Researcher: Which surface does this minibinder cover? The target is a DNA-binding protein from Microbacteriaceae.

Target sequence: MSASRIILGPEQVREKTGHAVQTLYHWRTLSKQQGKLVGPRSFKLGRLVRYYEDDVDAWIAEQAKASA

Starting binder: SVEENTVNILRKVKESEGVNISDEELREKVRKFVRELSKSDGGSLRIAKEALREIFGVNVSDEDAEAFMAVVMDPDEPLESAVKTVEDILRSN

Folding the sequences together gives this model.
């Protein structure tokens, strides 16, 4: 049995990452404009912006590695 | 900018919904909304709810406040789609 993926809203991502919700939305815009991922990967679920928790965790790990 | 994007969306909404607020007053309330977002570590939904109450006189759910944030914070969202989203929010409240 595969494990289900946990879905987070922007407030939960703020709690995990320390980045303001408006920064998270801005990174979505930058990703579209630059054609490459900026910030944690996100998706729209209906009208709402959502994140898979493992994508957020992977992004955090990548940031920690890049700053070391 | 988020300020200009929000003004563009909400100007169309106020016109279609017949809301009696001048363009100048709308800009002032939108500028306040953007300023409050920049000062907050959290509470973006509370700030969005306050803006919708001040501009349109409606009290919205957390889900509707989040939908509002999603369209005003995304300059690549088509204007017509963003306007419809906000119109739907107002009509459900």
């Amino acid at each position: 049995m595969s494990a289900s993926r946990i879905i987070l809203g922007p407030e939960q991502v703020r709690e995990k990452t320390g980045h303001a919700v408006q920064t998270l939305y801005h990174w979505r815009t930058l990703s579209k404009q630059q054609g490459k991922l900026v910030g944690p990967r996100s998706f729209k679920l209906g009208r709402l912006v959502r994140y898979y928790e493992d994508d957020v965790d992977a992004w955090i790990a990548e940031q920690a590695k890049a700053s070391a | 900018s988020v300020e200009e994007n929000t003004v563009n969306i909400l100007r169309k909404v106020k016109e279609s919904e017949g809301v009696n607020i001048s363009d100048e007053e709308l800009r002032e309330k939108v500028r306040k909304f953007v300023r409050e977002l920049s000062k907050s570590d959290g509470g973006s939904l509370r700030i969005a709810k306050e803006a919708l109450r001040e501009i349109f006189g409606v009290n919205v759910s957390d889900e509707d406040a989040e939908a509002f944030m999603a369209v005003v914070m995304d300059p690549d969202e088509p204007l017509e789609s963003a306007v419809k989203t906000v119109e739907d929010i107002l009509r459900s409240n």

Modeller: It covers a helical face bearing the target's R14, V21, Q22, Y25 and K32, and reaches R47 in a loop and L48 and R50 on a strand. The surface is rich in positive charge, with some nonpolar patches. All structures and binding effects here are model predictions, so experiments might show otherwise.

Researcher: What does T85->F do, in the binder's fifth helix?

Modeller: Predicted affinity is much higher. Threonine only grazes the target's R47, whereas phenylalanine packs against it, plausibly because an aromatic face suits arginine's flat, charged end. Other contacts shift too: binder S40 engages target R14, G18 and H19, while binder D64 loses its salt bridge to R47. This variant becomes the current lead.

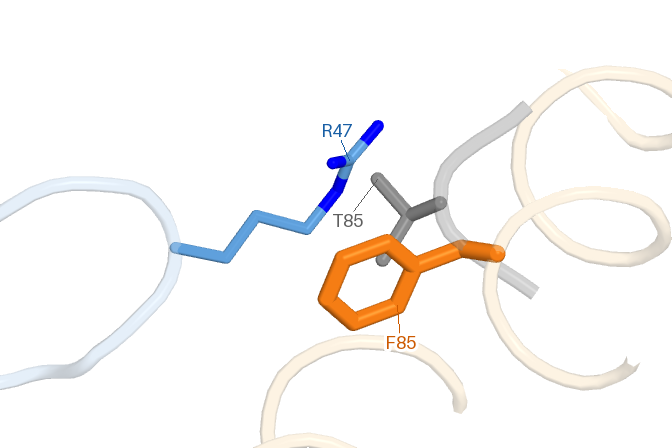
T85->F beside target R47, with the old side chain gray, the new one orange and target residues blue. Here and below, any dashes link polar atoms that lie close in one sampled model; the text follows the consensus of the predictions, so the two can differ.

Researcher: And V71->I, in the fourth helix, + F85->I?

Modeller: Predicted affinity decreases sharply. I71 loses valine's faint contact with target R47, and I85 hardly reaches that arginine. Binder E63 and D64 gain salt bridges to it, apparently without compensating. Losing the ring is a likely cause, though the changes come together.

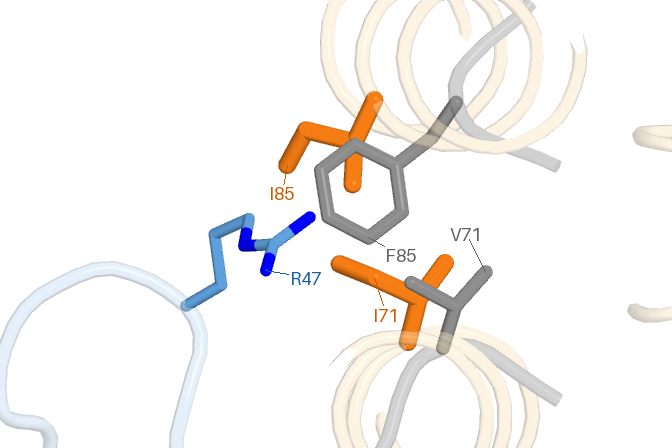
V71->I + F85->I near target R47.

Researcher: What about M73->T, also in the fourth helix, + F85->Q?

Modeller: Predicted affinity is far lower, and no reliable bound arrangement emerges. In the current lead, M73 lies against target Q22 and Y25, and F85 against R47. Making both polar may weaken two separate packing sites.

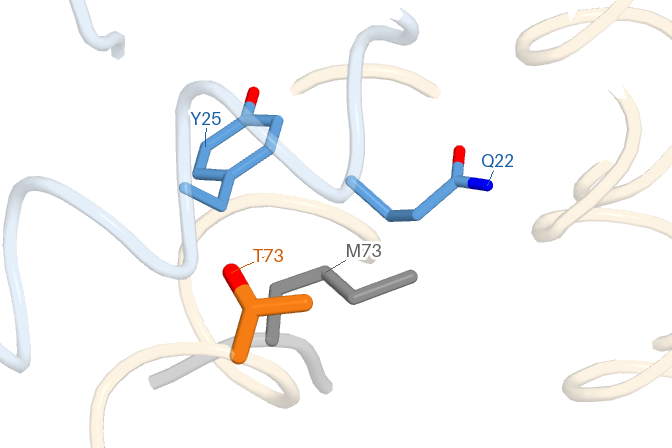
M73->T with target Q22 and Y25.

Researcher: How does A70->R + D74->E fare, along that same helix?

Modeller: There is a large decrease in predicted affinity, and the binder's placement becomes uncertain. A70 sits close to target Y25 and R47, while D74 forms a salt bridge with target K32. Glutamate keeps the charge at greater length, but arginine brings bulk and positive charge to an already positive surface, which could be the larger problem.

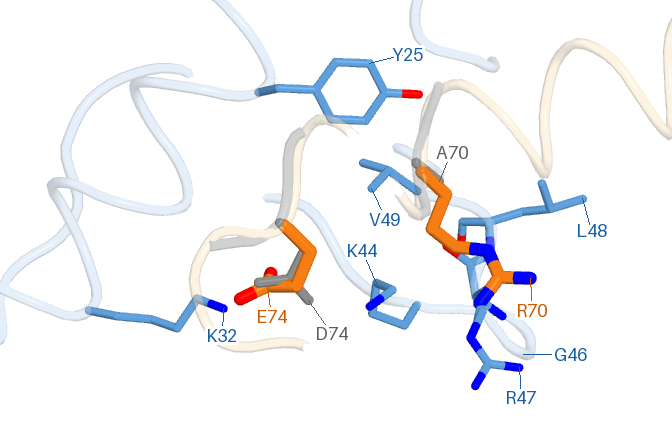
A70->R + D74->E laid onto the earlier design's pose, with target Y25, K32, K44, G46, R47, L48 and V49.

Researcher: Suppose we take D74->N + D76->Y, reaching into the following loop.

Modeller: Predicted affinity is again much lower, with no dependable docking. Both aspartates pair with target K32 in the current lead. Neither replacement is charged, so losing that attraction is a reasonable explanation.

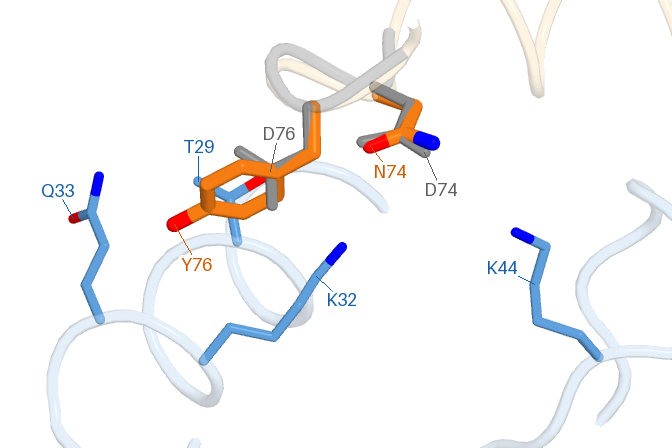
D74->N + D76->Y laid onto the earlier design's pose, with target T29, K32, Q33 and K44.

Researcher: What happens with D74->P + E77->R, in the same stretch?

Modeller: Predicted affinity decreases greatly, and the complex cannot be placed with confidence. The changes remove the acids that pair with target K32 and R47. Arginine may repel R47, and proline may distort the helix end.

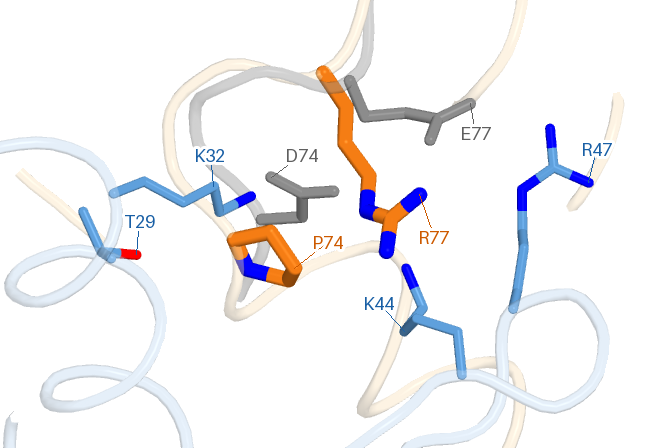
D74->P + E77->R laid onto the earlier design's pose, with target T29, K32, K44 and R47.

Researcher: And S44->Q, in the third helix, + V71->Y?

Modeller: The pair has far lower predicted affinity. Binder S44 hydrogen-bonds to target E11 through both backbone and side chain, and packs against V21. Glutamine keeps only the packing, and binder S40 loses its hydrogen bonds too. Y71 gains packing against target R47, but that seems too little to offset those losses.

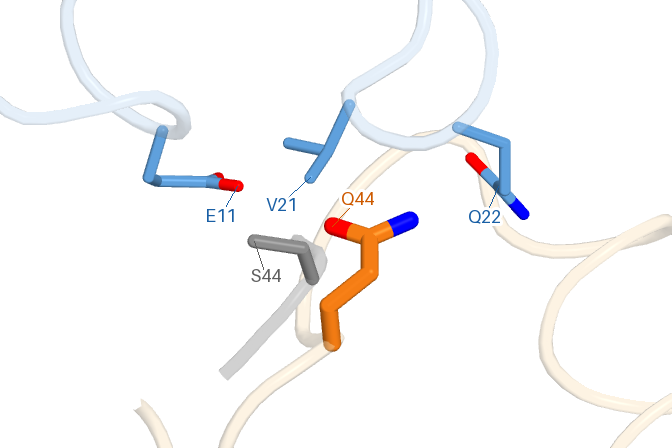
S44->Q with target E11, V21 and Q22.

Researcher: What of S40->M, in the loop before the third helix, + A67->L in the fourth?

Modeller: Predicted affinity is lower. M40 keeps the backbone hydrogen bond to target R14 and packs more widely, but gives up serine's bond to the G18 backbone. L67 improves on alanine's slight contact with target L48. Elsewhere, binder G42 and S81 lose hydrogen bonds to target R14 and R47, so the added bulk may cost polar contacts.

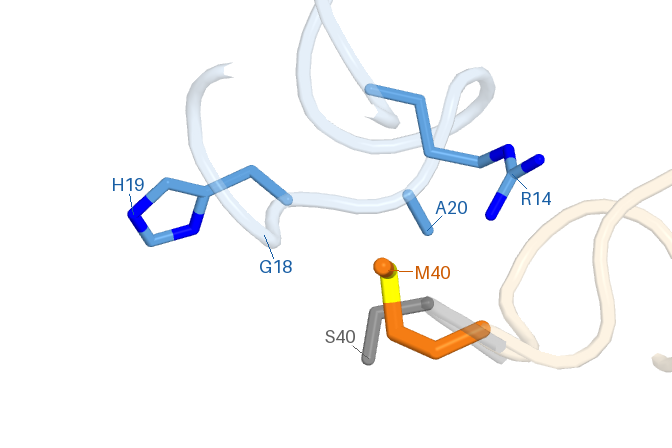
S40->M with target R14, G18, H19 and A20.

Researcher: How about L37->Y, in the second helix, + D41->Q in the loop after it?

Modeller: A large decrease in predicted affinity follows. Both positions go from marginal to closer contact: Y37 rests against target Q22, and Q41 makes a backbone hydrogen bond to R14. However, binder S40 loses its hold on target R14, G18 and H19, suggesting that the loop settles less favorably.

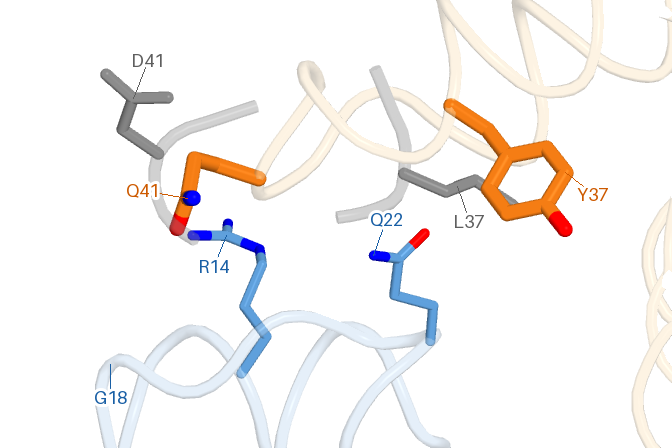
L37->Y + D41->Q with target R14, G18 and Q22.

Researcher: What do N8->K, in the first helix, + E66->D, in the fourth, give?

Modeller: Predicted affinity increases. Neither residue at position 8 makes lasting contact with the target. The shorter D66 keeps the salt bridge to target R50 but drops the packing against L48. Binder L45 now meets target E11, while binder M69 and M73 each lose a contact. These shifts don't clearly explain the gain. Both changes join F85 in the current lead.

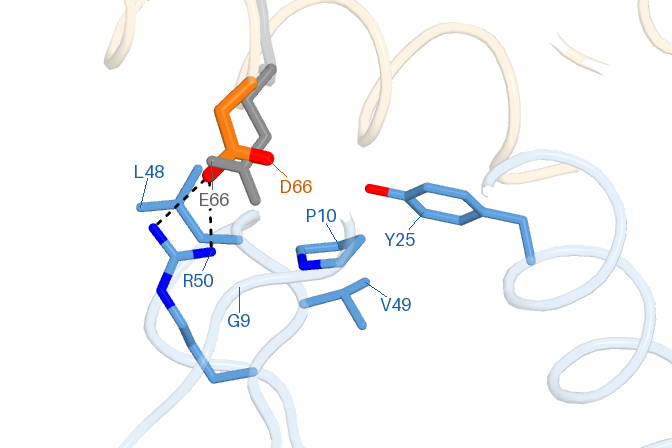
E66->D with target G9, P10, Y25, L48, V49 and R50.

Researcher: What about E77->F + F85->T?

Modeller: Predicted affinity is much lower. F77 still lies against target R47 but cannot form glutamate's salt bridge. T85 both touches and hydrogen-bonds to R47, while binder S40 loses contacts. A ring at 77 apparently cannot replace the combination of an acid there and a ring at 85.

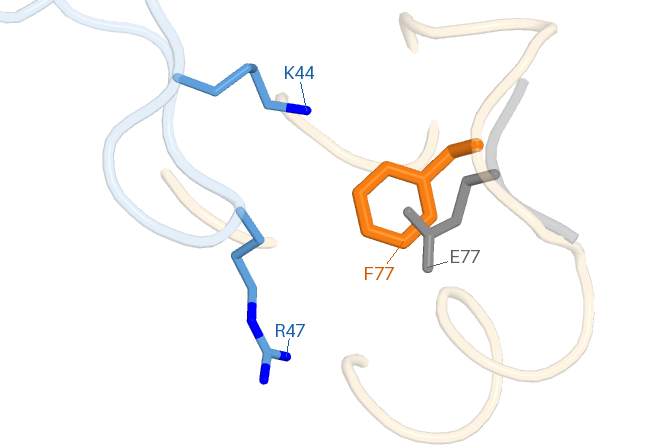
E77->F with target K44 and R47.

Researcher: And F85->N alone?

Modeller: Predicted affinity decreases steeply. Asparagine scarcely contacts target R47, and binder S40 loses its contacts with target R14, H19 and A20, although binder D64 regains a salt bridge to R47. This single change supports the importance of phenylalanine, which may also steady the binder's overall placement.

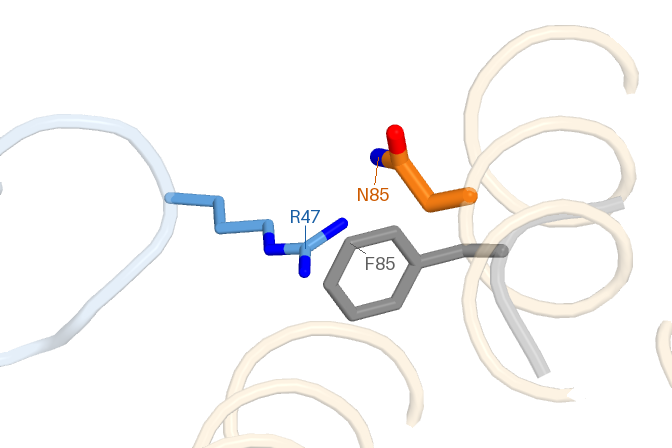
F85->N beside target R47.

Researcher: What comes of V71->E + E77->P?

Modeller: This variant has lower predicted affinity. E71 gains packing and a salt bridge with target R47, while P77 loses both. The acid effectively moves, and may be less well placed at 71, though proline could also be disturbing the loop.

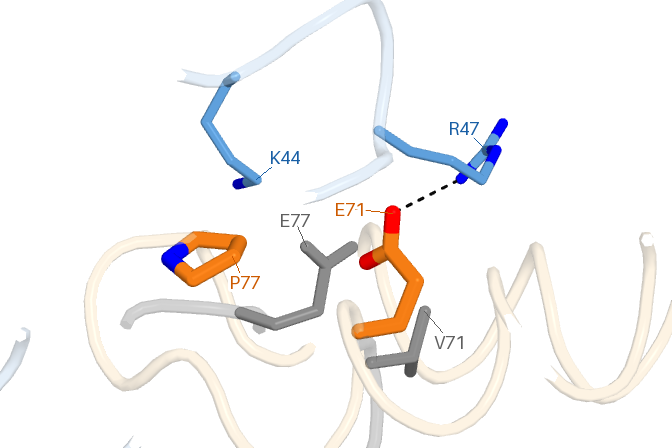
V71->E + E77->P with target K44 and R47.

Researcher: How do G43->F + P75->A fare, in two different loops?

Modeller: Predicted affinity is higher. Glycine is only just in reach of target E11 and R14, whereas phenylalanine packs against E11. A75 loses proline's slight contact with target T29, but neighboring D74 gains packing against target Y25 and a salt bridge to R28. Added packing, a more accommodating loop, or both could account for the gain. The current lead takes both changes.

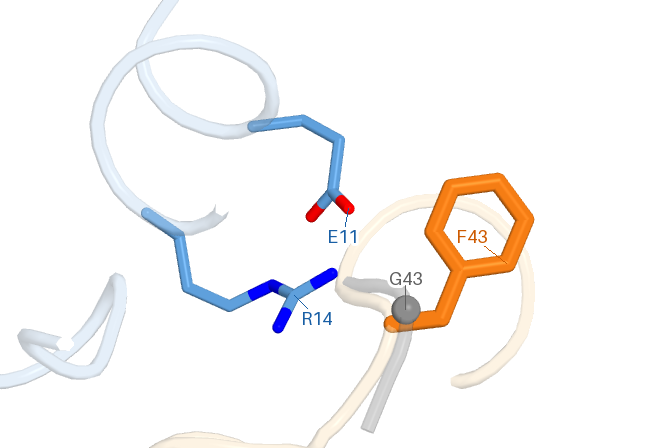
G43->F with target E11 and R14.

Researcher: What does S40->N do?

Modeller: It gives much lower predicted affinity. Asparagine keeps the backbone hydrogen bond to target R14 and adds a hydrogen bond and packing at G18, while binder L45 loses contact with target E11. The contacts don't explain so large a decrease.

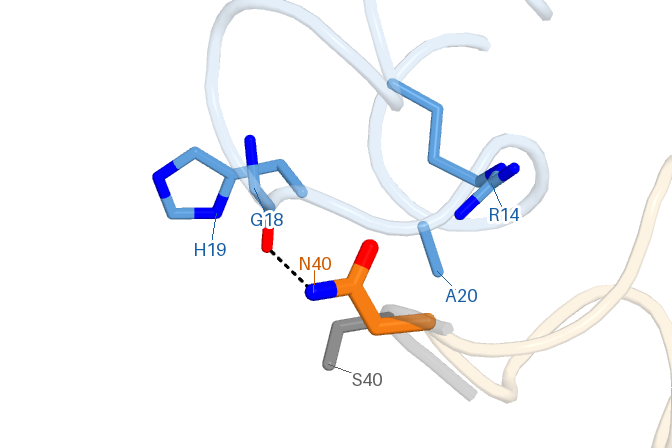
S40->N with target R14, G18, H19 and A20.

Researcher: And A70->F?

Modeller: Predicted affinity decreases heavily, leaving no trustworthy binding position. In the current lead, A70 nestles against target Y25 and hydrogen-bonds to it through the backbone. Together with the earlier arginine variant, this suggests there is little room for a large side chain.

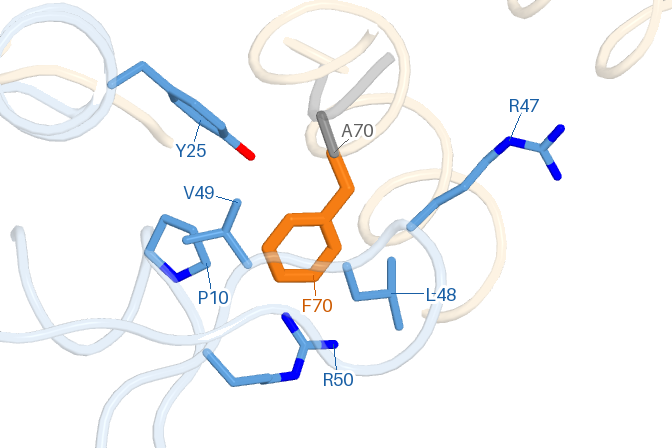
A70->F laid onto the earlier design's pose, with target P10, Y25, R47, L48, V49 and R50.

Researcher: What about M73->H?

Modeller: Predicted affinity is far lower, and the bound arrangement is again uncertain. Methionine's flexible, nonpolar chain fits against target Q22 and Y25. Histidine, like the earlier threonine, is more polar and differently shaped, and probably cannot reproduce that fit.

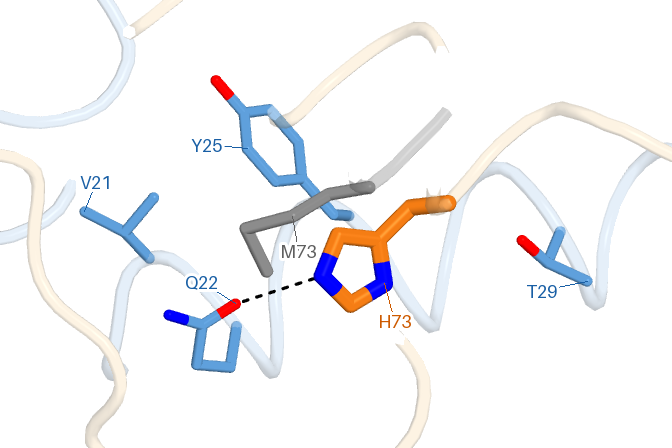
M73->H with target V21, Q22, Y25 and T29.

Researcher: How does L45->I, in the third helix, + S81->E, in the fifth, compare?

Modeller: Predicted affinity is essentially unchanged. Isoleucine packs against target E11 as leucine does. E81 loses serine's hydrogen bond to target R47 and forms no salt bridge despite its charge. The current lead stays as it is.

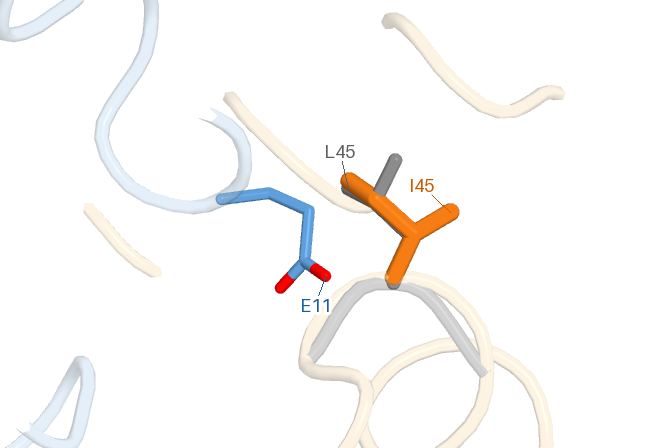
L45->I beside target E11.

Researcher: Which design is best overall?

Modeller: The one carrying N8->K + G43->F + E66->D + P75->A + T85->F. Its predicted affinity is much higher than the starting binder's, and its interface is modelled with confidence.

Final binder: SVEENTVKILRKVKESEGVNISDEELREKVRKFVRELSKSDGFSLRIAKEALREIFGVNVSDEDADAFMAVVMDADEPLESAVKFVEDILRSN

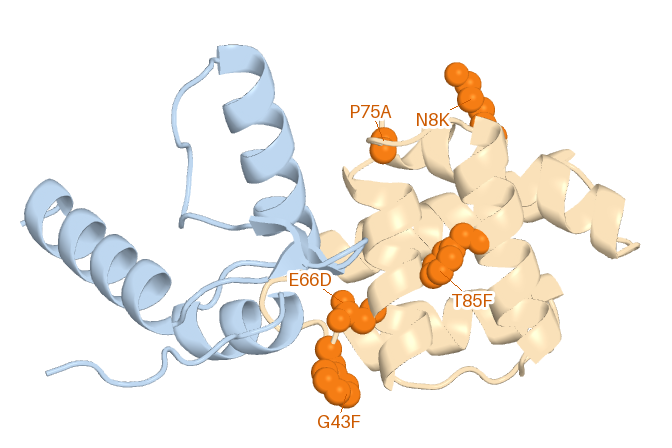
The whole final complex, with the target pale blue, the binder pale orange and side chains that differ from the start as orange spheres.

Researcher: So what does this target want from a binder?

Modeller: The predictions favor phenylalanine at binder position 85 against target R47, a small alanine at 70 against Y25, and methionine at 73 against Q22 and Y25. Single changes support all three.

They also favor acids facing the target's basic residues: D66 with R50, D74 with R28, K32 and K44, D76 with K32 and K44, and E77 with R47. That evidence comes from paired changes, so individual contributions are less certain.

At the target's E11 and R14, they favor the binder's small serines at 40 and 44 for hydrogen bonding, with F43 and leucine or isoleucine at 45 packing against E11.

The changes they disfavor are bulk at 70, polar replacements at 73, larger residues at 40, and loss of the ring at 85 or the acids at 74, 76 and 77. An extra contact is not enough by itself, since several variants gain one and still have lower predicted affinity.